Designing an antibody Fv against Shufflon protein B

The target is Shufflon protein B from Salmonella enterica: MCQSGIWQNVGAGNIQVVSVTAEAWRFPSTTAWCPAGKKVTGGGANCFTPGGSIWLVHSTPAGDNGWVATCDTTQNQYATIIVHALCL

The starting design, numbered sequentially along each of VH and VL: VH: EVQLLESGGGVVQPGGSLRLSCAASGFTFSAHFMNWVRQAPGRGLEWVSAISPGGDDTYYADSVKGRFTISRDNSKNTLYLQMNSLRAEDTAVYYCAKPYEIIKIPDGYHVESYWGQGTLVTVSS VL: DIVMTQSPLSLPVTPGEPASISCRSSQSLLDSNGKNLVDWYLQKPGQSPQLLIYLVSNRASGVPDRFSGSGSGTDFTLKISRVEAEDVGVYYCMQFLDDNLTFGQGTRLEIK

Co-folded model of the target and the binder:
Amino acid sequence: MCQSGIWQNVGAGNIQVVSVTAEAWRFPSTTAWCPAGKKVTGGGANCFTPGGSIWLVHSTPAGDNGWVATCDTTQNQYATIIVHALCL
Amino acid sequence: EVQLLESGGGVVQPGGSLRLSCAASGFTFSAHFMNWVRQAPGRGLEWVSAISPGGDDTYYADSVKGRFTISRDNSKNTLYLQMNSLRAEDTAVYYCAKPYEIIKIPDGYHVESYWGQGTLVTVSS
Amino acid sequence: DIVMTQSPLSLPVTPGEPASISCRSSQSLLDSNGKNLVDWYLQKPGQSPQLLIYLVSNRASGVPDRFSGSGSGTDFTLKISRVEAEDVGVYYCMQFLDDNLTFGQGTRLEIK
């Protein structure tokens, strides 16, 4: 936002990243929740499996204060997801 | 506060049909794999069917293939089981279940699975 | 289908004594990543089943440390070091290696 020709930092000065790790069979899924008083402004996830292919198949806000995601290994195996919420 | 509530059970004659519903709340339903498990009176647990988070992949026990159809409506947070060509051996309490995740927390893990209270299906002539 | 065979099917136990439940599978339950895909469930009287032990040996949230699990391949064991009255119910092992999940027959634990 620019007022009077000087740029001001509006709402981006102290973004907090909350991260949650979960493991599950085939469709690991979890939610990263922002701390009380903060709102989610973005998010993402990493999908991991020891062997084979894995896909991020769901990544979206959880209400106005969290981020939820799901991976799919397409195989009967365990996999890990790390979900990140960008909170302000 | 995860809750699963089954409904739609009842008494039906052999060859009849029923549709079971499971209303889900307290979690992001559309992100999770879901199961139906049944238990005949006085008997053990038998897995029936499962469905992927998006609804694209479905799985069935051999005993119900071709007769039962699992589906979900993610906009209504509801899981369904359409049961056709019912037989006496399908008599059971039917449970809706959410599988666990191994969630890392400070000093350990949070791991819980959730089951509804079940709905009774009785198939008798 | 992978068959899960439990023994014993009925287990009367004096309070304070240990209990042991065996589960055998018709084939190895080891996945390609070295995990044995076996869970244990408890169904208390009048209740829905609840997760007790996941991936052979790990206690679910809220499960007392008197419960332990072990095993690999085709042979798995659930142990209760000192049985309490609240442990009454039916114990099931379950495999989820293939698309057709299967439970053992159940072991009914009772206080004698």

All structures and effects on binding are computed, not measured.

Problem: What does VH A31D/Y100W/I103S do to the starting design?

Solution: Computed binding goes down sharply. Originally, the VH A31 backbone hydrogen-bonds to target S29 and T70, VH Y100 hydrogen-bonds to target Y78, and VH I103 grazes the surface. The mutant cannot be placed reliably, and no single replacement can be blamed. The starting design stays.

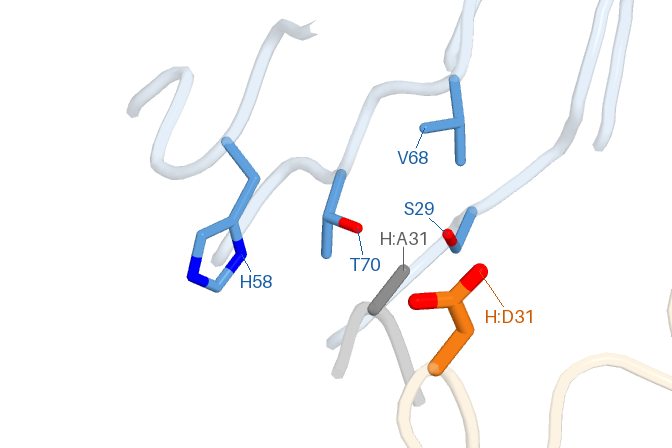
VH A31D near target S29, H58 and T70, with the old side chain gray, the new one orange and target residues blue. These views use one predicted model apiece and draw its polar contacts as dashes; a bond that most other predictions lack is treated as absent in the text.

Problem: How does VL F96W fare?

Solution: It is predicted to weaken binding greatly and is dropped. VL F96 rests against target W25 and Y78, its backbone hydrogen-bonded to W25. Tryptophan yields no trustworthy model of the complex, perhaps because its larger ring does not fit between these aromatics.

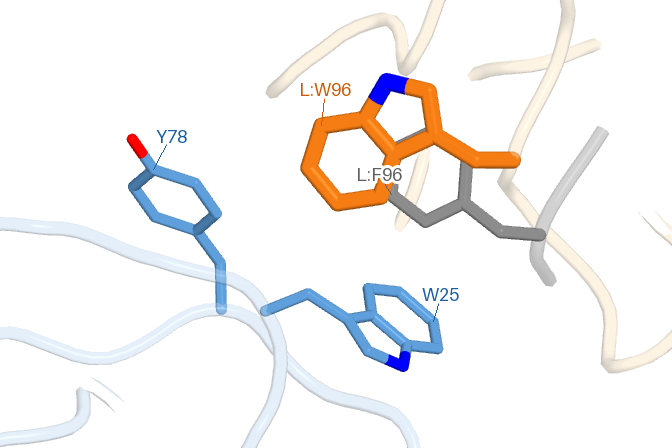
VL F96W with target W25 and Y78.

Problem: What follows from VH G54N?

Solution: Predicted affinity decreases, so glycine stays. Neither residue holds a contact with the target. The backbone hydrogen bond from VL F96 to target W25 disappears, but nothing local explains why.

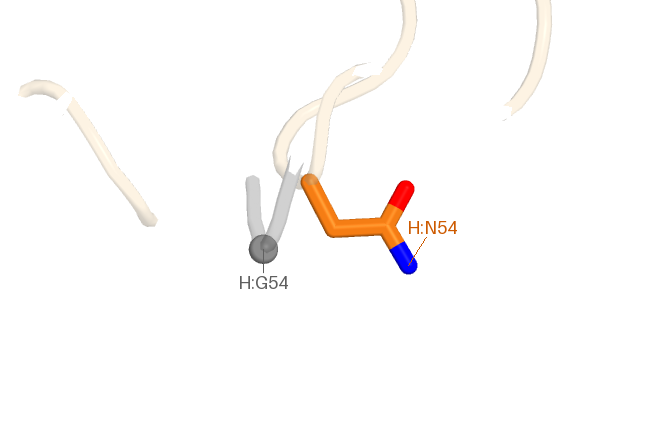
VH G54N, with no target residue close enough to show.

Problem: What happens with VH Y100W and VL N33H together?

Solution: The pair is computed to be highly unfavorable and is discarded. VH Y100 and VL N33 hydrogen-bond to target Y78 and Q77, respectively, whereas the mutant's placement is uncertain. Both mutants containing VH Y100W fare badly, which casts suspicion on it without isolating it.

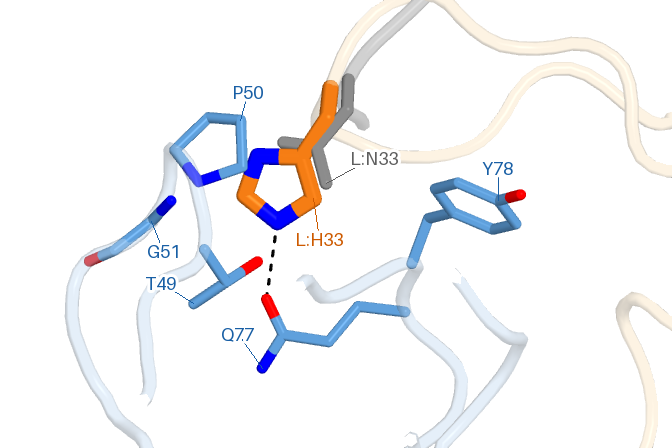
VL N33H beside target P50, Q77 and Y78.

Problem: What is the effect of VH A31Y?

Solution: It is predicted to diminish binding, so alanine remains. Tyrosine keeps contact with target H58 and reaches V68, but the backbone hydrogen bonds to target S29 and T70 vanish, as does VH T28's contact with V68. The bulky ring probably pushes the loop away.

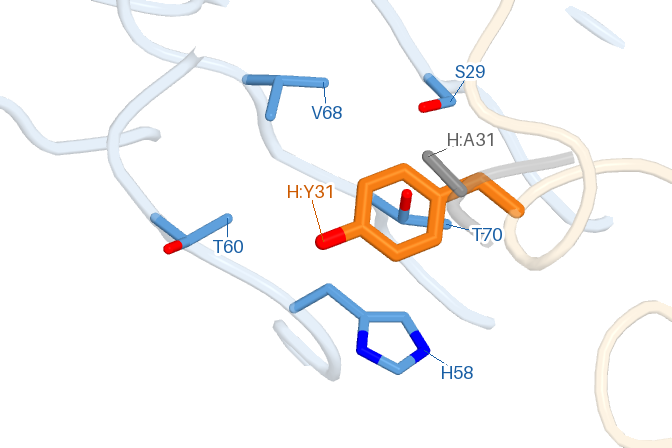
VH A31Y among target S29, H58, V68 and T70.

Problem: How does VH I102V compare?

Solution: Computed binding goes up, making this the best design so far. Valine preserves the backbone pairing and packing with target E23 while giving up contact with Y78. A shorter branched side chain may fit more comfortably, though no added contact at this position explains the gain.

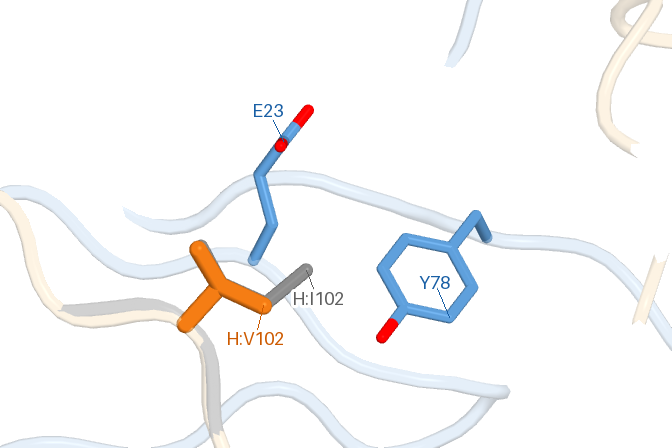
VH I102V with target E23 and Y78.

Problem: What comes of VH F33D/Y100A with VL L97F?

Solution: Predicted affinity decreases, and the mutant is set aside. VH D33 retains target F27 but loses W25; a charge is generally a poor partner for aromatic faces. The hydrogen bonds from VH Y100 to target Y78 and from the VL L97 backbone to target N76 also go. Any of these losses could matter.

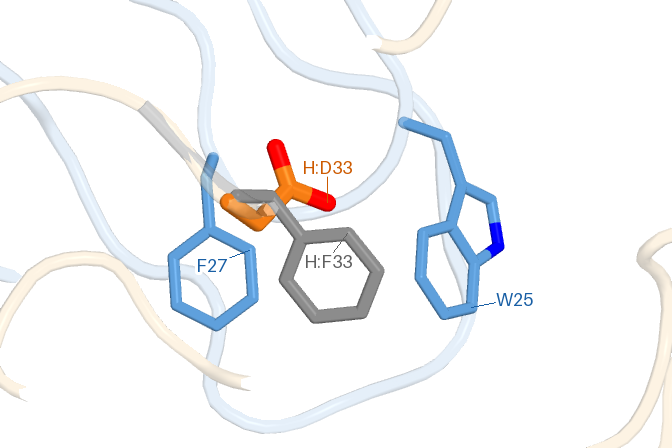
VH F33D beside target W25 and F27.

Problem: What do VH I105Q and VL L101F do together?

Solution: Computed binding is essentially unchanged, so neither is adopted. VH position 105 has no lasting target contact either way. VL F101 reaches target W25, which leucine does not, but the extra contact brings no evident benefit here.

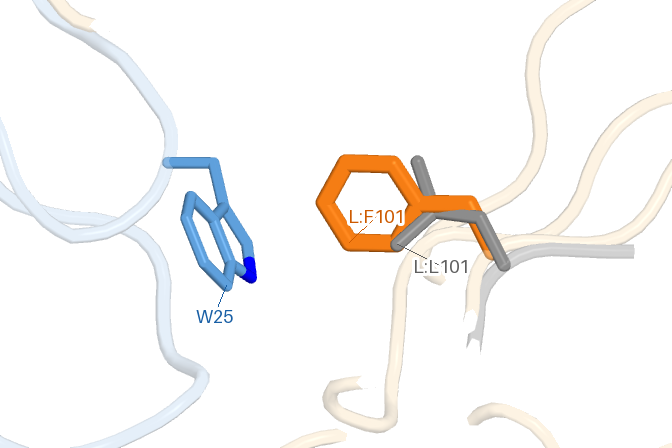
VL L101F with target W25.

Problem: How does VH V102G with VL N33M/D99S fare?

Solution: It is predicted to diminish binding severely and is rejected. No dependable complex emerges. Glycine may loosen the backbone pairing with target E23, methionine cannot reproduce asparagine's hydrogen bonds to target Q77 and Y78, and serine may fall short of target N76. Their shares cannot be separated.

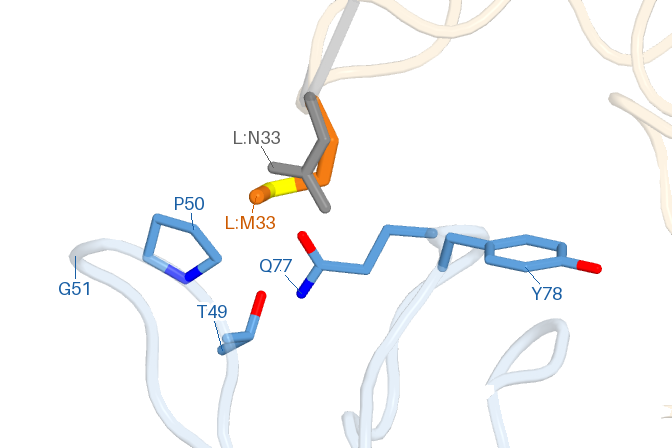
VL N33M near target P50, Q77 and Y78.

Problem: What does VL D98E change?

Solution: Predicted affinity holds level, and aspartate stays. It only brushes target N76, while the longer glutamate brushes W25 as well. Such glancing contacts seem to matter little.

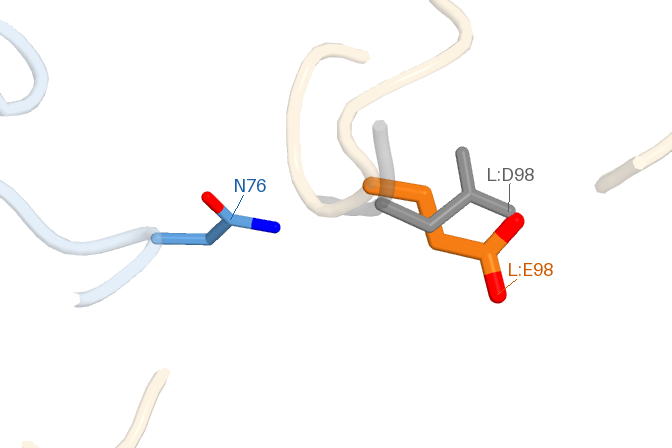
VL D98E near target N76.

Problem: What results from VH G54N/E101V with VL L101F?

Solution: The combination is predicted to boost binding and becomes the best design so far. VH N54 makes no persistent contact, VL F101 meets target W25, and VH V101 lies against target A24, as glutamate did. A nonpolar neighbor plausibly suits that alanine better. The earlier mutants with VH G54N or VL L101F showed no gain, which points toward VH E101V, but it is never tested alone.

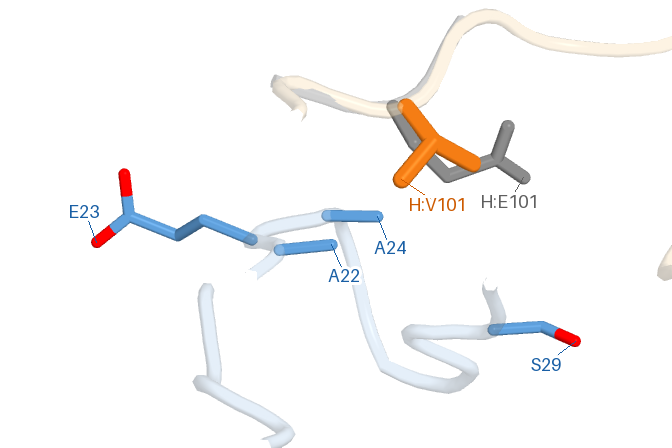
VH E101V near target A22, E23, A24 and S29.

Problem: What is the effect of VH F33M/Y59R?

Solution: Predicted affinity increases, and both replacements join the best design so far. Methionine, flexible and nonpolar, maintains the contacts with target W25 and F27. Arginine trades tyrosine's hydrogen bond to target R26 for one to N76 and lies against W25. These gains may outweigh its closeness to the positive R26, although neither replacement is isolated.

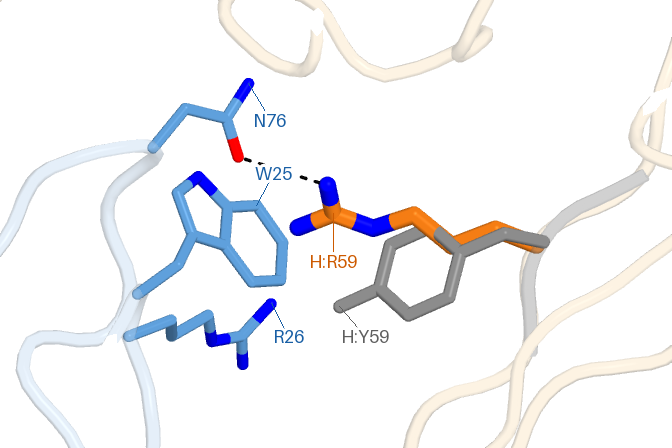
VH Y59R among target W25, R26 and N76.

Problem: How does VH T28I compare?

Solution: Computed binding hardly moves, so threonine remains. Isoleucine adds target A62 to the existing V68 contact, while VH A31 loses touch with target H58. The two effects may cancel.

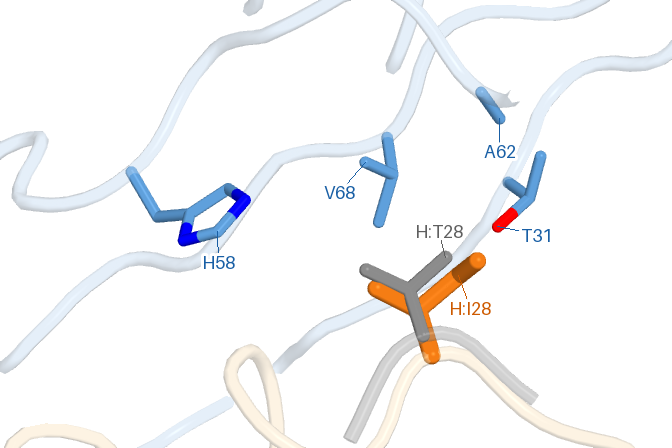
VH T28I near target H58, A62 and V68.

Problem: What happens with VH I103V?

Solution: The replacement is computed to be neutral and is not kept. Both side chains merely skim target V20, T21, A22 and T30, so the missing methyl group probably contributes little.

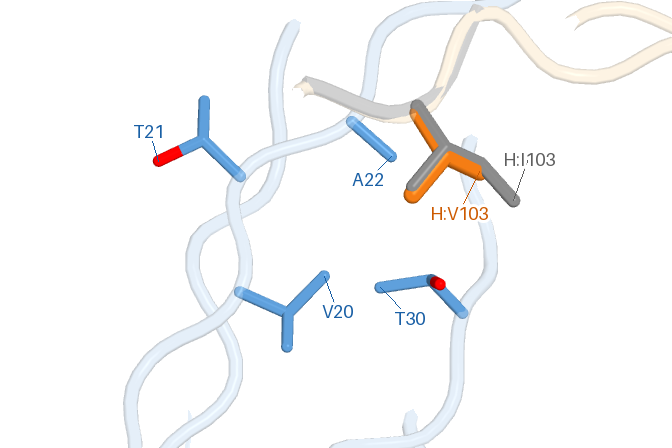
VH I103V beside target V20, T21, A22 and T30.

Problem: What about VH I103V/I105Q?

Solution: Predicted affinity stays about the same, and neither is retained. VH V103 skims the same residues, and VH position 105 forms no stable contact, whether nonpolar or polar.

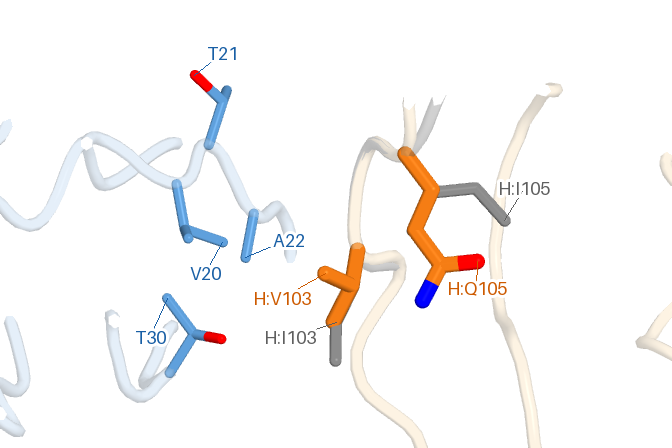
VH I103V/I105Q with target V20, T21, A22 and T30.

Problem: What does VL V56A do?

Solution: It leaves computed binding much as it was, so valine stays. Neither side chain engages the target consistently.

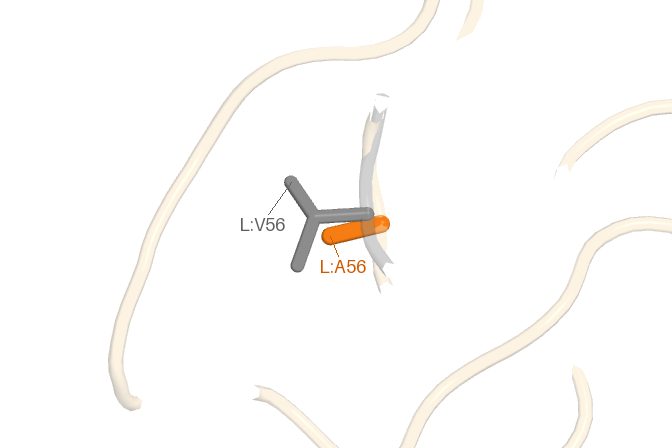
VL V56A, with no target residue close enough to show.

Problem: What follows from VH S30K/V101P with VL L97A?

Solution: This mutant is predicted to weaken binding markedly and is dropped. VH K30 only grazes the target, VH P101 loses the close contact with target A24, and VL A97 lacks the backbone hydrogen bond to target N76. VH A31 and H32 also let go of target S29. Proline may distort the loop next to the backbone pairing, but its role is not isolated.

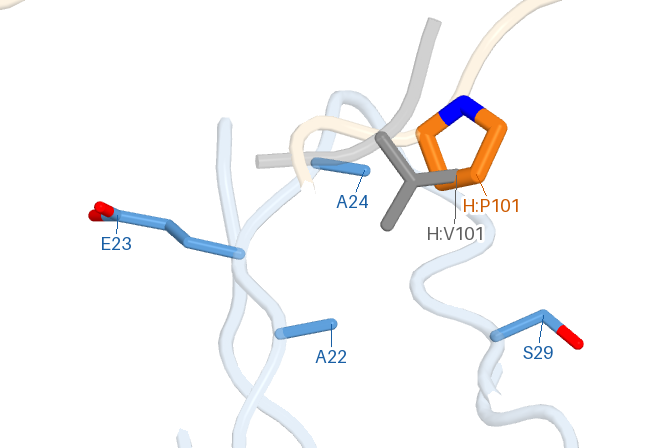
VH V101P near target A22, E23, A24 and S29.

Problem: How does VH Y100H fare?

Solution: Predicted affinity is little changed, so tyrosine remains. Histidine, also a polar ring, keeps a hydrogen bond to target Y78 and adds packing against it. That may be offset by the loss of VH V102's packing with target E23 and VL L97's hydrogen bond to target N76.

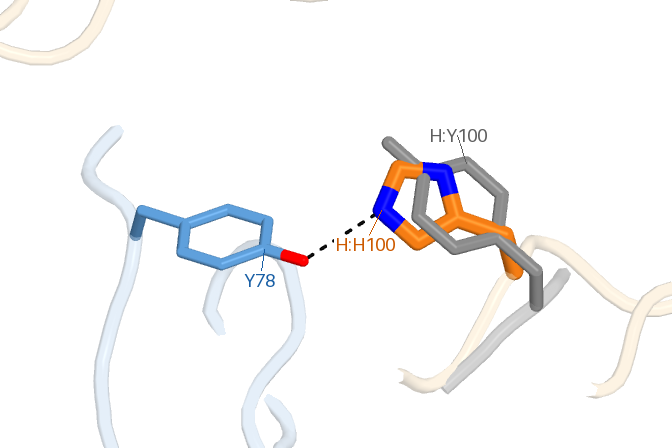
VH Y100H with target Y78.

The best design overall carries VH F33M/G54N/Y59R/E101V/I102V and VL L101F. Its interface is modelled with confidence, and it is predicted to bind far more strongly than the starting design.

Final sequence: VH: EVQLLESGGGVVQPGGSLRLSCAASGFTFSAHMMNWVRQAPGRGLEWVSAISPNGDDTRYADSVKGRFTISRDNSKNTLYLQMNSLRAEDTAVYYCAKPYVVIKIPDGYHVESYWGQGTLVTVSS VL: DIVMTQSPLSLPVTPGEPASISCRSSQSLLDSNGKNLVDWYLQKPGQSPQLLIYLVSNRASGVPDRFSGSGSGTDFTLKISRVEAEDVGVYYCMQFLDDNFTFGQGTRLEIK

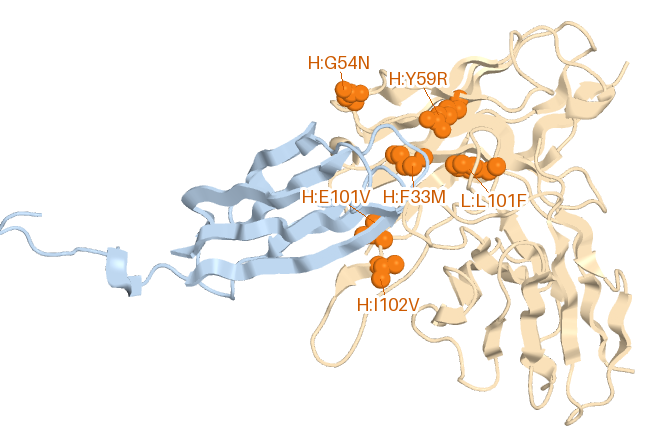
The final complex, with the target pale blue, the binder pale orange and side chains that differ from the start as orange spheres.

The predictions favor a binder that covers the target's aromatics W25, F27 and Y78. The best design does so with nonpolar VH M33, phenylalanines at VL 96 and 101, and a hydrogen-bonding ring at VH 100, where tyrosine or histidine serves. Along the target strand from T21 to A24, they favor backbone pairing through VH 102 and 104, with compact valines at VH 101 and 102. A small residue at VH 31 preserves backbone bonds to target S29 and T70. Polar partners complete the interface: VH D57 forms a salt bridge with target R26, VH R59 and VL D99 hydrogen-bond to N76, and VL N33 to Q77.

The predictions argue against tyrosine at VH 31 and tryptophan at VL 96. Less certainly, since these appear only in combinations, they disfavor aspartate at VH 31 or 33, tryptophan or alanine at VH 100, proline at VH 101, glycine at VH 102, and replacing VL N33 or L97. The replacements tried alone at VH 28 and 103 and VL 56 and 98 offer no computed gain.